# A nanobody against a bacterial STAS/SEC14 domain-containing protein

We begin with a 119-residue nanobody, its binding loops and part of its framework resting against a bacterial STAS/SEC14 domain-containing protein. All the structures and effects on binding we discuss come from computer prediction, not from experiment.

Target sequence: MQEITFITYKGVRILYEDLENAKQEDVLPWIERAKGVIRSQPEKSVLALLNVKNAKFDTEVTAALKEFAKGNEPYVKFAAVYGIEGLKEIIFKSVLTFTGRKNLVLCKTLEEAKDILASKV

Starting nanobody: QVQLVESGGGLVQAGGSLRLSCAASGYTSSIAVTGWYRQAPGKERELVAGILRDGSFTYYADSVKGRFTISRDNAKNTVYLQMNSLKPEDTAVYYCAAADKRNLDKVYWGQGTQVTVSS

Structure prediction before any mutation:
Amino acid sequence: MQEITFITYKGVRILYEDLENAKQEDVLPWIERAKGVIRSQPEKSVLALLNVKNAKFDTEVTAALKEFAKGNEPYVKFAAVYGIEGLKEIIFKSVLTFTGRKNLVLCKTLEEAKDILASKV
Amino acid sequence: QVQLVESGGGLVQAGGSLRLSCAASGYTSSIAVTGWYRQAPGKERELVAGILRDGSFTYYADSVKGRFTISRDNAKNTVYLQMNSLKPEDTAVYYCAAADKRNLDKVYWGQGTQVTVSS
């Protein structure tokens, strides 16, 4: 089940965006729910952790995630993404370049992602 | 169904240059991104460079930035890797790989081409 929930890590509130094992058809409905959670938060307040480990994407779903990320920018203080490897990294980095965001990083482990986000308070 | 065939590998002296080619055939319109990986003996395969199908974005690993240039010719369905200022550390089998636009985890692989850089 694809989830979006706040967790506490080392005293820091993190929005955990769980797309682990998501299939293509799961992502768009999840995006609509996630918009409601993120875009109701104060400006520049959200520490977001996106987990896409083993998620299945096509280029259309990838484009939807790009627009989702762009629309979230006013609300996000910092974001960490876990689960992007290989050729998908190229697509992800193109999204970063397109949006100009400097407050988003790829992480190799979930623990690294949580540690980085906790450091941004 | 996509097939990838690499060419252009060989033996070159340190400081020299090689140009690798990756020719794609079959349903090439299904490719979203093409990249070059390399694998040295005893090492894990690593992504070296990549290019989006429309050429709008290129990626380079830090170890090759400024020395390698990736490009594509969509009319020929071919992606090139120009490798300049080669070092012995660049010695590896180089693999062309392409991800499918409908499923980015579906990766087509070429057979690999050996690049050997002598000191």

Residues are numbered sequentially along each chain, without an antibody numbering scheme.

A target helix presents a hydrophobic patch of Leu87, Ile90 and Ile91. The nanobody covers it with Val33 from CDR1, Tyr37 and Leu47 from the framework, Leu52, Phe57 and Tyr59 from CDR2, and Ala99, Leu104 and Val107 from CDR3. That loop also hydrogen-bonds to the backbone of target Phe57 and Thr59, and its Asp105 forms salt bridges with target Lys56 and Lys88.

Each step makes replacements in the nanobody and is compared with the baseline, meaning the best design so far.

## Step 1: T34K and K101Y

Together, T34K and K101Y are predicted to be damaging. Nanobody Lys101 makes a backbone hydrogen bond with target Thr59, whereas tyrosine only packs against that residue. Lys34, like the threonine before it, merely grazes the hydrophobic patch. The lost bond may matter, as may a charge beside a nonpolar surface.

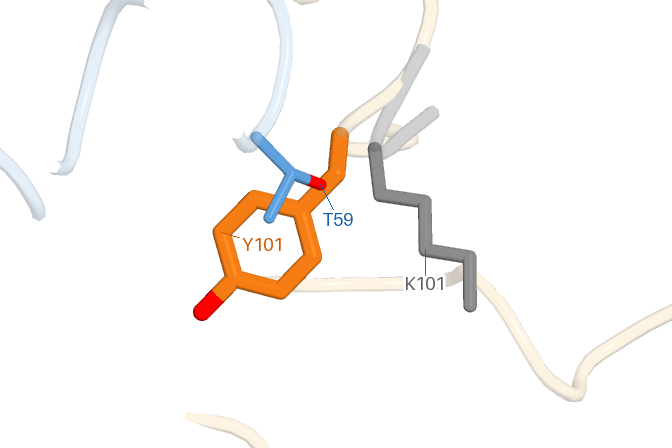
K101Y beside target Thr59, with the old side chain gray, the new one orange and target residues blue. The close-ups each come from a single predicted structure, whose polar contacts are dashed; the text counts only contacts that most of the models share.

## Step 2: L52M, A99R and L104M

We next make L52M, A99R and L104M, and the prediction is severely damaging. Met52 touches more of the target helix than leucine does, but Met104 gives up packing on target Asp58 and Ile91. Where the small Ala99 rests on target Leu87, arginine brings its positive charge close to target Lys88. Repulsion is a plausible contributor.

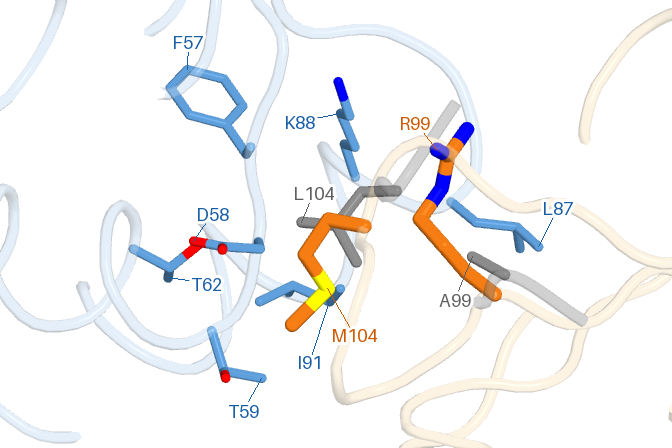
L104M and A99R with target Phe57, Asp58, Leu87, Lys88 and Ile91.

## Step 3: G50S and F57V

The pair G50S and F57V is predicted to be advantageous. Nanobody Val57 keeps the phenylalanine's packing on target Ile90, Lys93 and Ser94, losing Thr97, while Ser50 stays at the fringe of the patch. Nearby packing rearranges, and nanobody Thr58 gains a backbone hydrogen bond to target Lys93. Perhaps the smaller side chain lets CDR2 settle against the helix. Both replacements enter the baseline.

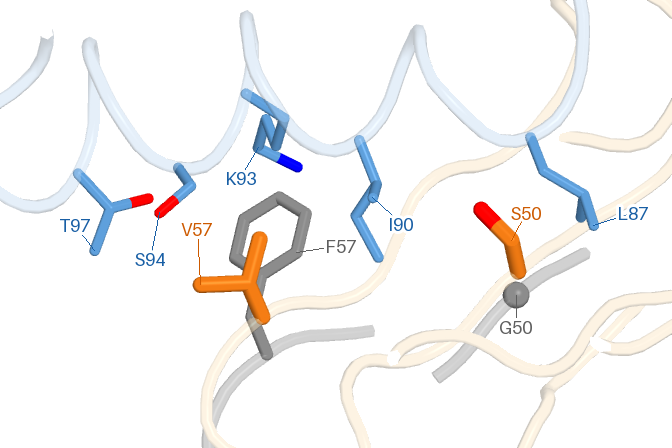
F57V and G50S with target Leu87, Ile90, Lys93, Ser94 and Thr97.

## Step 4: S50N, I51W and K101T

With S50N, I51W and K101T, the predicted effect is heavily damaging, and no reliable binding arrangement emerges. In the baseline, nanobody Ser50 and Ile51 only brush the patch, and Lys101 bonds to the backbone of target Thr59. Added bulk might distort CDR2, but we have no new contacts to check.

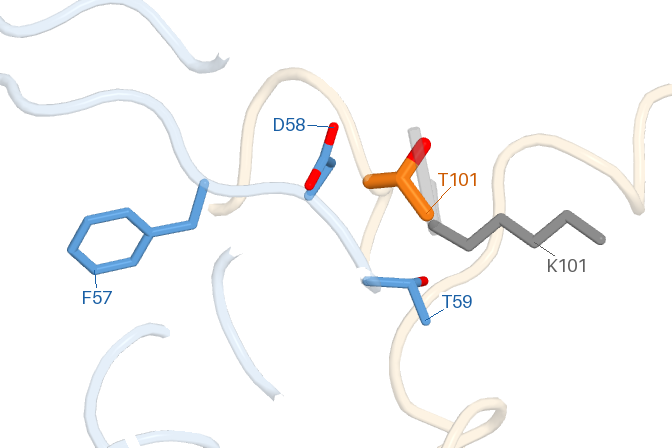
K101T with target Phe57, Asp58 and Thr59.

## Step 5: V33F and T58G

Combining V33F with T58G is predicted to be very damaging, leaving the nanobody's placement uncertain. Its Val33 normally packs on target Leu87 and Ile90, where a ring may not fit. Glycine at 58 could also loosen the stretch of backbone that bonds to target Lys93.

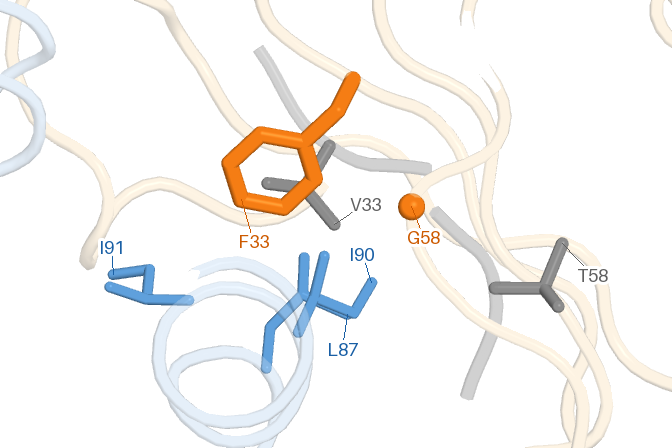
V33F and T58G with target Leu87, Ile90 and Ile91.

## Step 6: S50A and I51V

S50A and I51V are predicted to be tolerated, with essentially no change. Before and after, nanobody position 50 skims target Leu87 and Ile90, and position 51 skims Ile90. Modest trimming at the periphery seems to cost little. With nothing gained, the baseline stays.

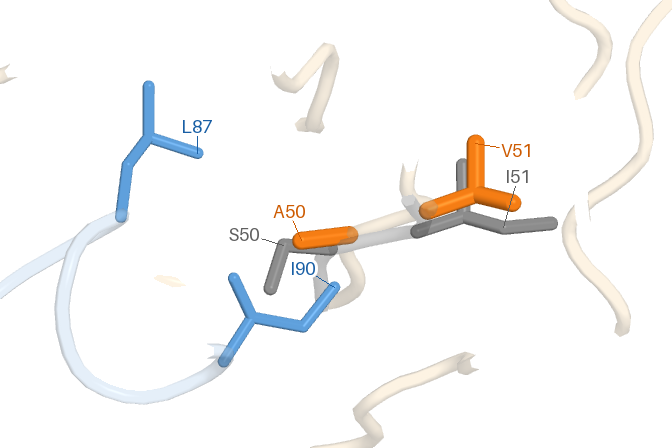
S50A and I51V beside target Leu87 and Ile90.

## Step 7: A98V, R102Y and D105I

Now come A98V, R102Y and D105I, predicted to be strongly damaging, with no dependable docking. In the baseline, nanobody Ala98 grazes target Leu87, and the backbone of Arg102 bonds to target Gln24. The clearest chemical loss is at 105, since isoleucine cannot reproduce aspartate's salt bridges to target Lys56 and Lys88.

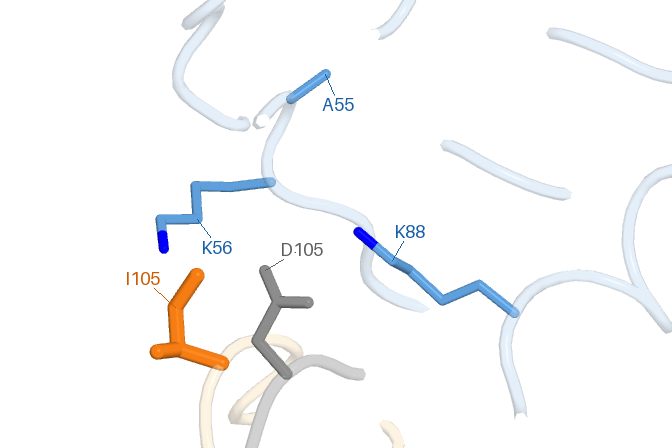
D105I with target Ala55, Lys56 and Lys88, the variant overlaid on the baseline's pose.

## Step 8: A98L and D105S

For A98L with D105S, the model predicts a severely damaging effect. Leu98 still only brushes target Leu87. Ser105 exchanges the salt bridges for packing and a hydrogen bond to the backbone of target Phe57. The nanobody shifts, and its Leu52 and Val57 leave target Ile90. A neutral hydrogen bond may be a poor substitute for charge pairing here.

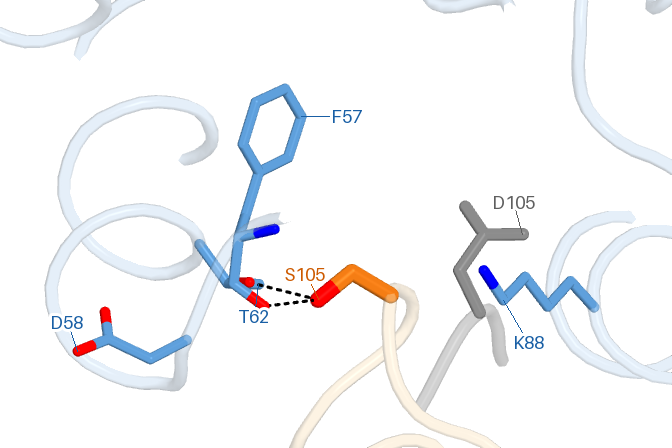
D105S with target Phe57, Asp58, Thr62 and Lys88, the old binder overlaid on the new pose.

## Step 9: Y59R and L104G

Y59R plus L104G is predicted to be highly damaging, and the complex cannot be modelled with confidence. In the baseline, nanobody Tyr59 hydrogen-bonds to target Glu89 and packs on Ile90, while Leu104 lies against target Phe57, Lys88 and Ile91. Glycine removes that side chain entirely and may loosen CDR3, though either replacement could be responsible.

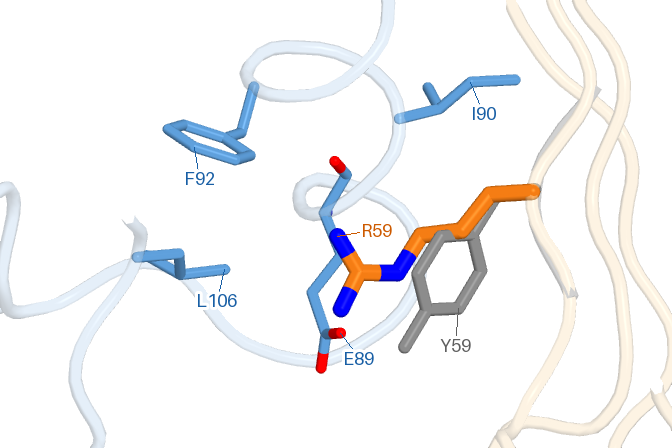
Y59R with target Glu89, Ile90 and Phe92, the variant overlaid on the baseline's pose.

## Step 10: A97W and V107I

The replacements A97W and V107I prove very damaging in prediction, again without a credible binding position. Both enlarge nanobody residues next to target Leu87, which Ala97 grazes and Val107 packs against. Crowding is a reasonable guess, especially from the tryptophan.

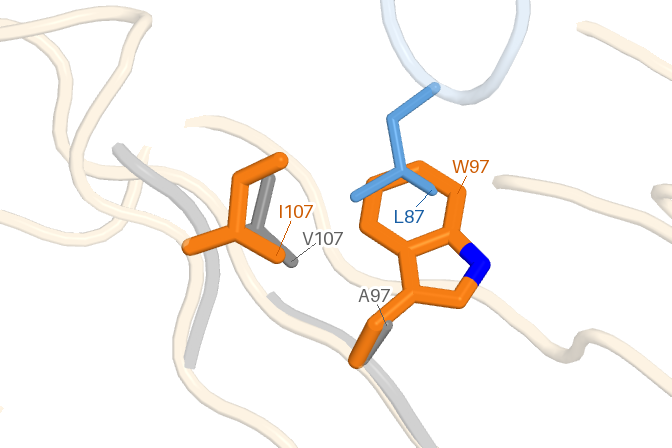
V107I and A97W around target Leu87, the variant overlaid on the baseline's pose.

## Step 11: S50G, L52E and R102K

Taken together, S50G, L52E and R102K are predicted to be advantageous. Nanobody Leu52 packs on target Ile90, but glutamate instead forms a salt bridge with target Lys66 and a hydrogen bond to Ser94. Lys102 preserves the backbone bond to target Gln24, and the restored Gly50 remains peripheral. The new polar contacts are the likeliest explanation, although Glu52 is not tested alone. All three replacements carry forward.

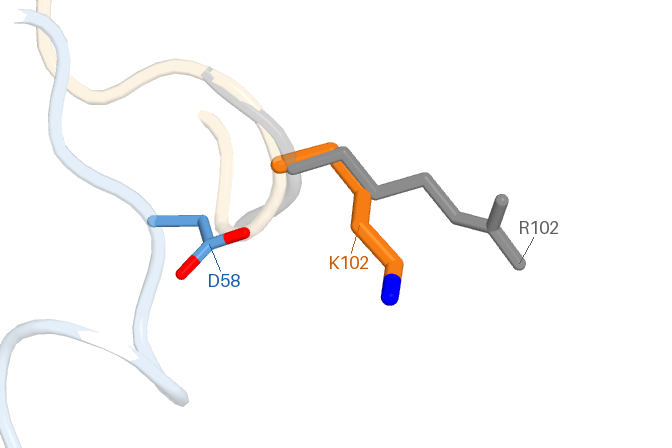
R102K near target Asp58.

## Step 12: E52L, V57E and Y59R

From this baseline, E52L, V57E and Y59R are predicted to be greatly damaging. Glu57 keeps valine's packing and adds a hydrogen bond to target Thr97. Arg59 turns tyrosine's hydrogen bond with target Glu89 into a salt bridge. However, Leu52 abandons target Lys66 and Ser94 for Ile90, and nanobody Leu47 and Ala99 come off target Leu87. The new bonds apparently do not make up for these losses.

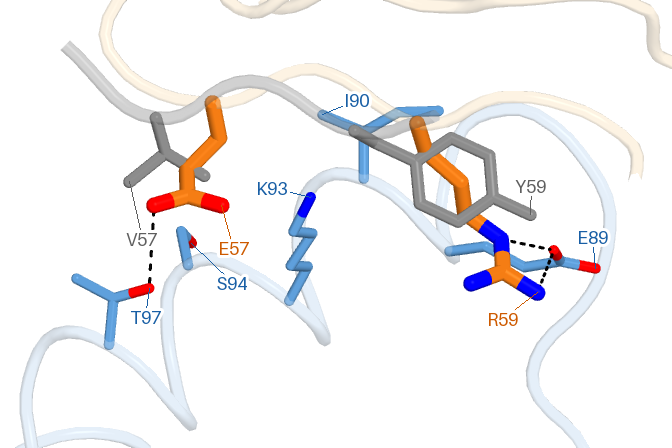
V57E and Y59R with target Glu89, Ile90, Lys93, Ser94 and Thr97.

## Step 13: G50L and Y59R

Pairing G50L with Y59R gives a sharply damaging prediction and no trustworthy complex. Leucine may crowd the spot where nanobody Gly50 skims target Ile90, and arginine removes the ring that packs on that same residue. Every variant with Arg59 fares badly, though always alongside other changes.

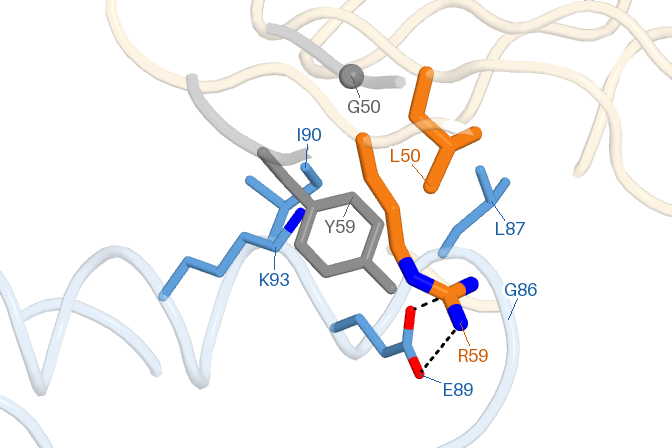
Y59R and G50L with target Gly86, Leu87, Glu89, Ile90 and Lys93.

## Step 14: I51L and V107A

I51L with V107A is predicted to be damaging. Leu51 loses isoleucine's faint contact with target Ile90. Ala107 still packs on target Leu87, but nanobody Tyr37 loses its hydrogen bond to that residue's backbone, and Leu47 moves onto target Glu89 and Ile90. Small changes may be enough to unseat the framework.

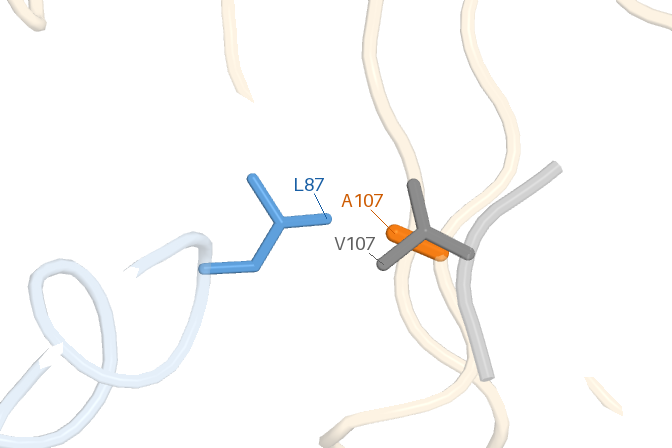
V107A beside target Leu87.

## Step 15: A98I and D105T

The model predicts that A98I and D105T are severely damaging. Ile98, like alanine, hardly reaches target Leu87. Thr105 only brushes the target lysines that aspartate pairs with, and nanobody Leu104 loses its packing on target Lys88. Lost charge pairing fits every variant at 105, but each also enlarges Ala98, so we cannot separate the two.

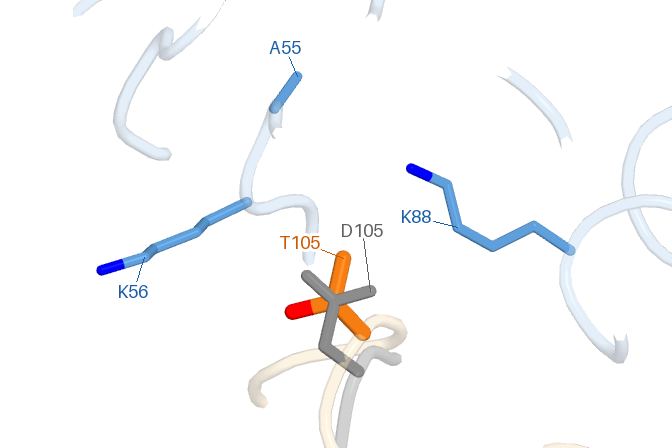
D105T with target Ala55, Lys56 and Lys88.

## Step 16: G50S, T58S and A99P

Introducing G50S, T58S and A99P is predicted to be strongly damaging, with no settled binding mode. Serine at nanobody position 50 appears in an earlier baseline, so suspicion falls more on the others. Proline could bend CDR3 where Ala99 meets target Leu87, and Ser58 might weaken support for the backbone bond to target Lys93.

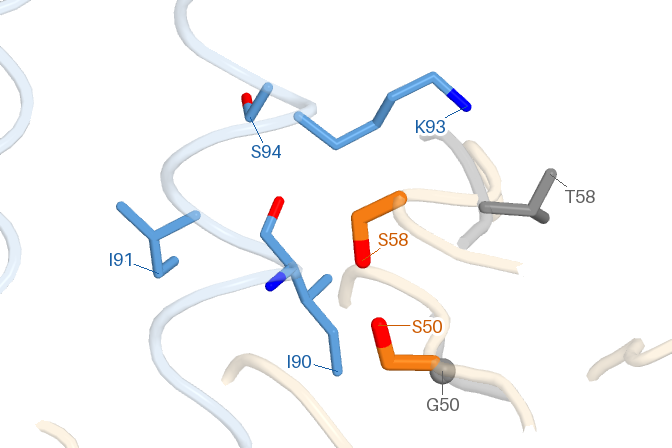
T58S and G50S with target Ile90, Ile91, Lys93 and Ser94, the variant overlaid on the baseline's pose.

## Step 17: A32H and E52N

A damaging effect is predicted for A32H with E52N. Nanobody Ala32 only grazes target Thr59, while histidine packs on both Thr59 and Ile91. Yet Asn52 loses glutamate's bonds to target Lys66 and Ser94, and some packing elsewhere disappears. This again suggests that glutamate's reach and charge are useful.

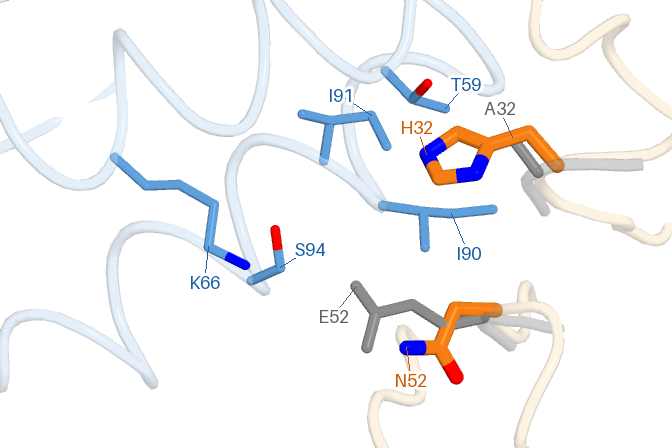
E52N and A32H with target Thr59, Lys66, Ile90, Ile91 and Ser94.

## Step 18: T58S, Y59W and A99R

The set T58S, Y59W and A99R is predicted to be heavily damaging, and the nanobody's position is unresolved. Tryptophan lacks the hydroxyl that Tyr59 offers target Glu89, and Ser58 alters the residue bonded to target Lys93. Arg99 may again place positive charge near target Lys88. We cannot apportion the effect.

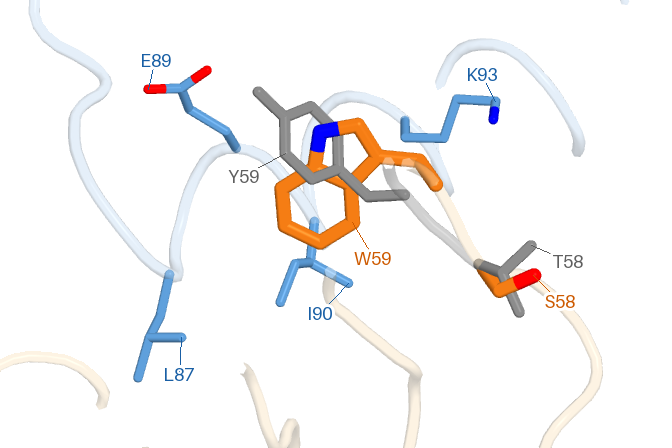
Y59W and T58S with target Leu87, Glu89, Ile90 and Lys93, the variant overlaid on the baseline's pose.

## The resulting design

The best design is the baseline from step 11, which differs from the start by L52E, F57V and R102K. It is predicted to be far better than the starting nanobody, with a confidently modelled interface.

Final nanobody: QVQLVESGGGLVQAGGSLRLSCAASGYTSSIAVTGWYRQAPGKERELVAGIERDGSVTYYADSVKGRFTISRDNAKNTVYLQMNSLKPEDTAVYYCAAADKKNLDKVYWGQGTQVTVSS

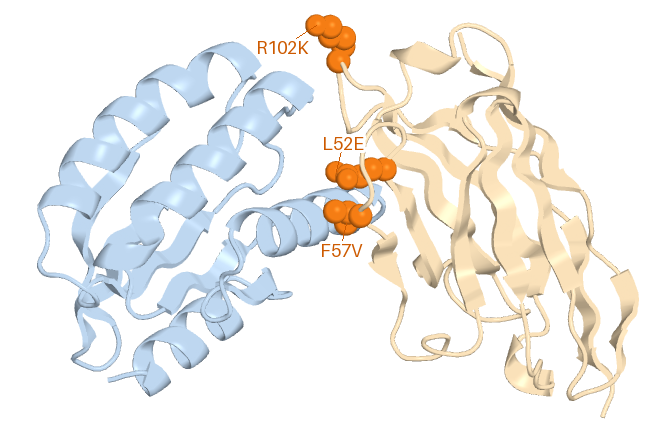
The whole final complex, with the target pale blue, the binder pale orange and side chains that differ from the start as orange spheres.

## What this target wants

The predictions favor a close, largely nonpolar cover over target Leu87, Ile90 and Ile91, supplied by nanobody Val33, Leu47, Ala99 and Val107, with Tyr37 bonding to the Leu87 backbone. Around that center they favor acidic side chains facing lysines: nanobody Asp105 for target Lys56 and Lys88, and Glu52 for target Lys66.

In CDR2, the preferred design has a compact valine at 57, Thr58 bonding through its backbone to target Lys93, and Tyr59 reaching target Glu89. In CDR3, it keeps leucine at 104 against target Phe57, along with the backbone bonds from positions 101, 102 and 104.

The predictions discourage bulk at nanobody positions 33, 50 and 97 to 99, positive charge near target Lys88, and loss of either acidic anchor. Because the replacements always come in groups, these preferences are inferences about individual positions, and whether any of the designs really binds remains unknown.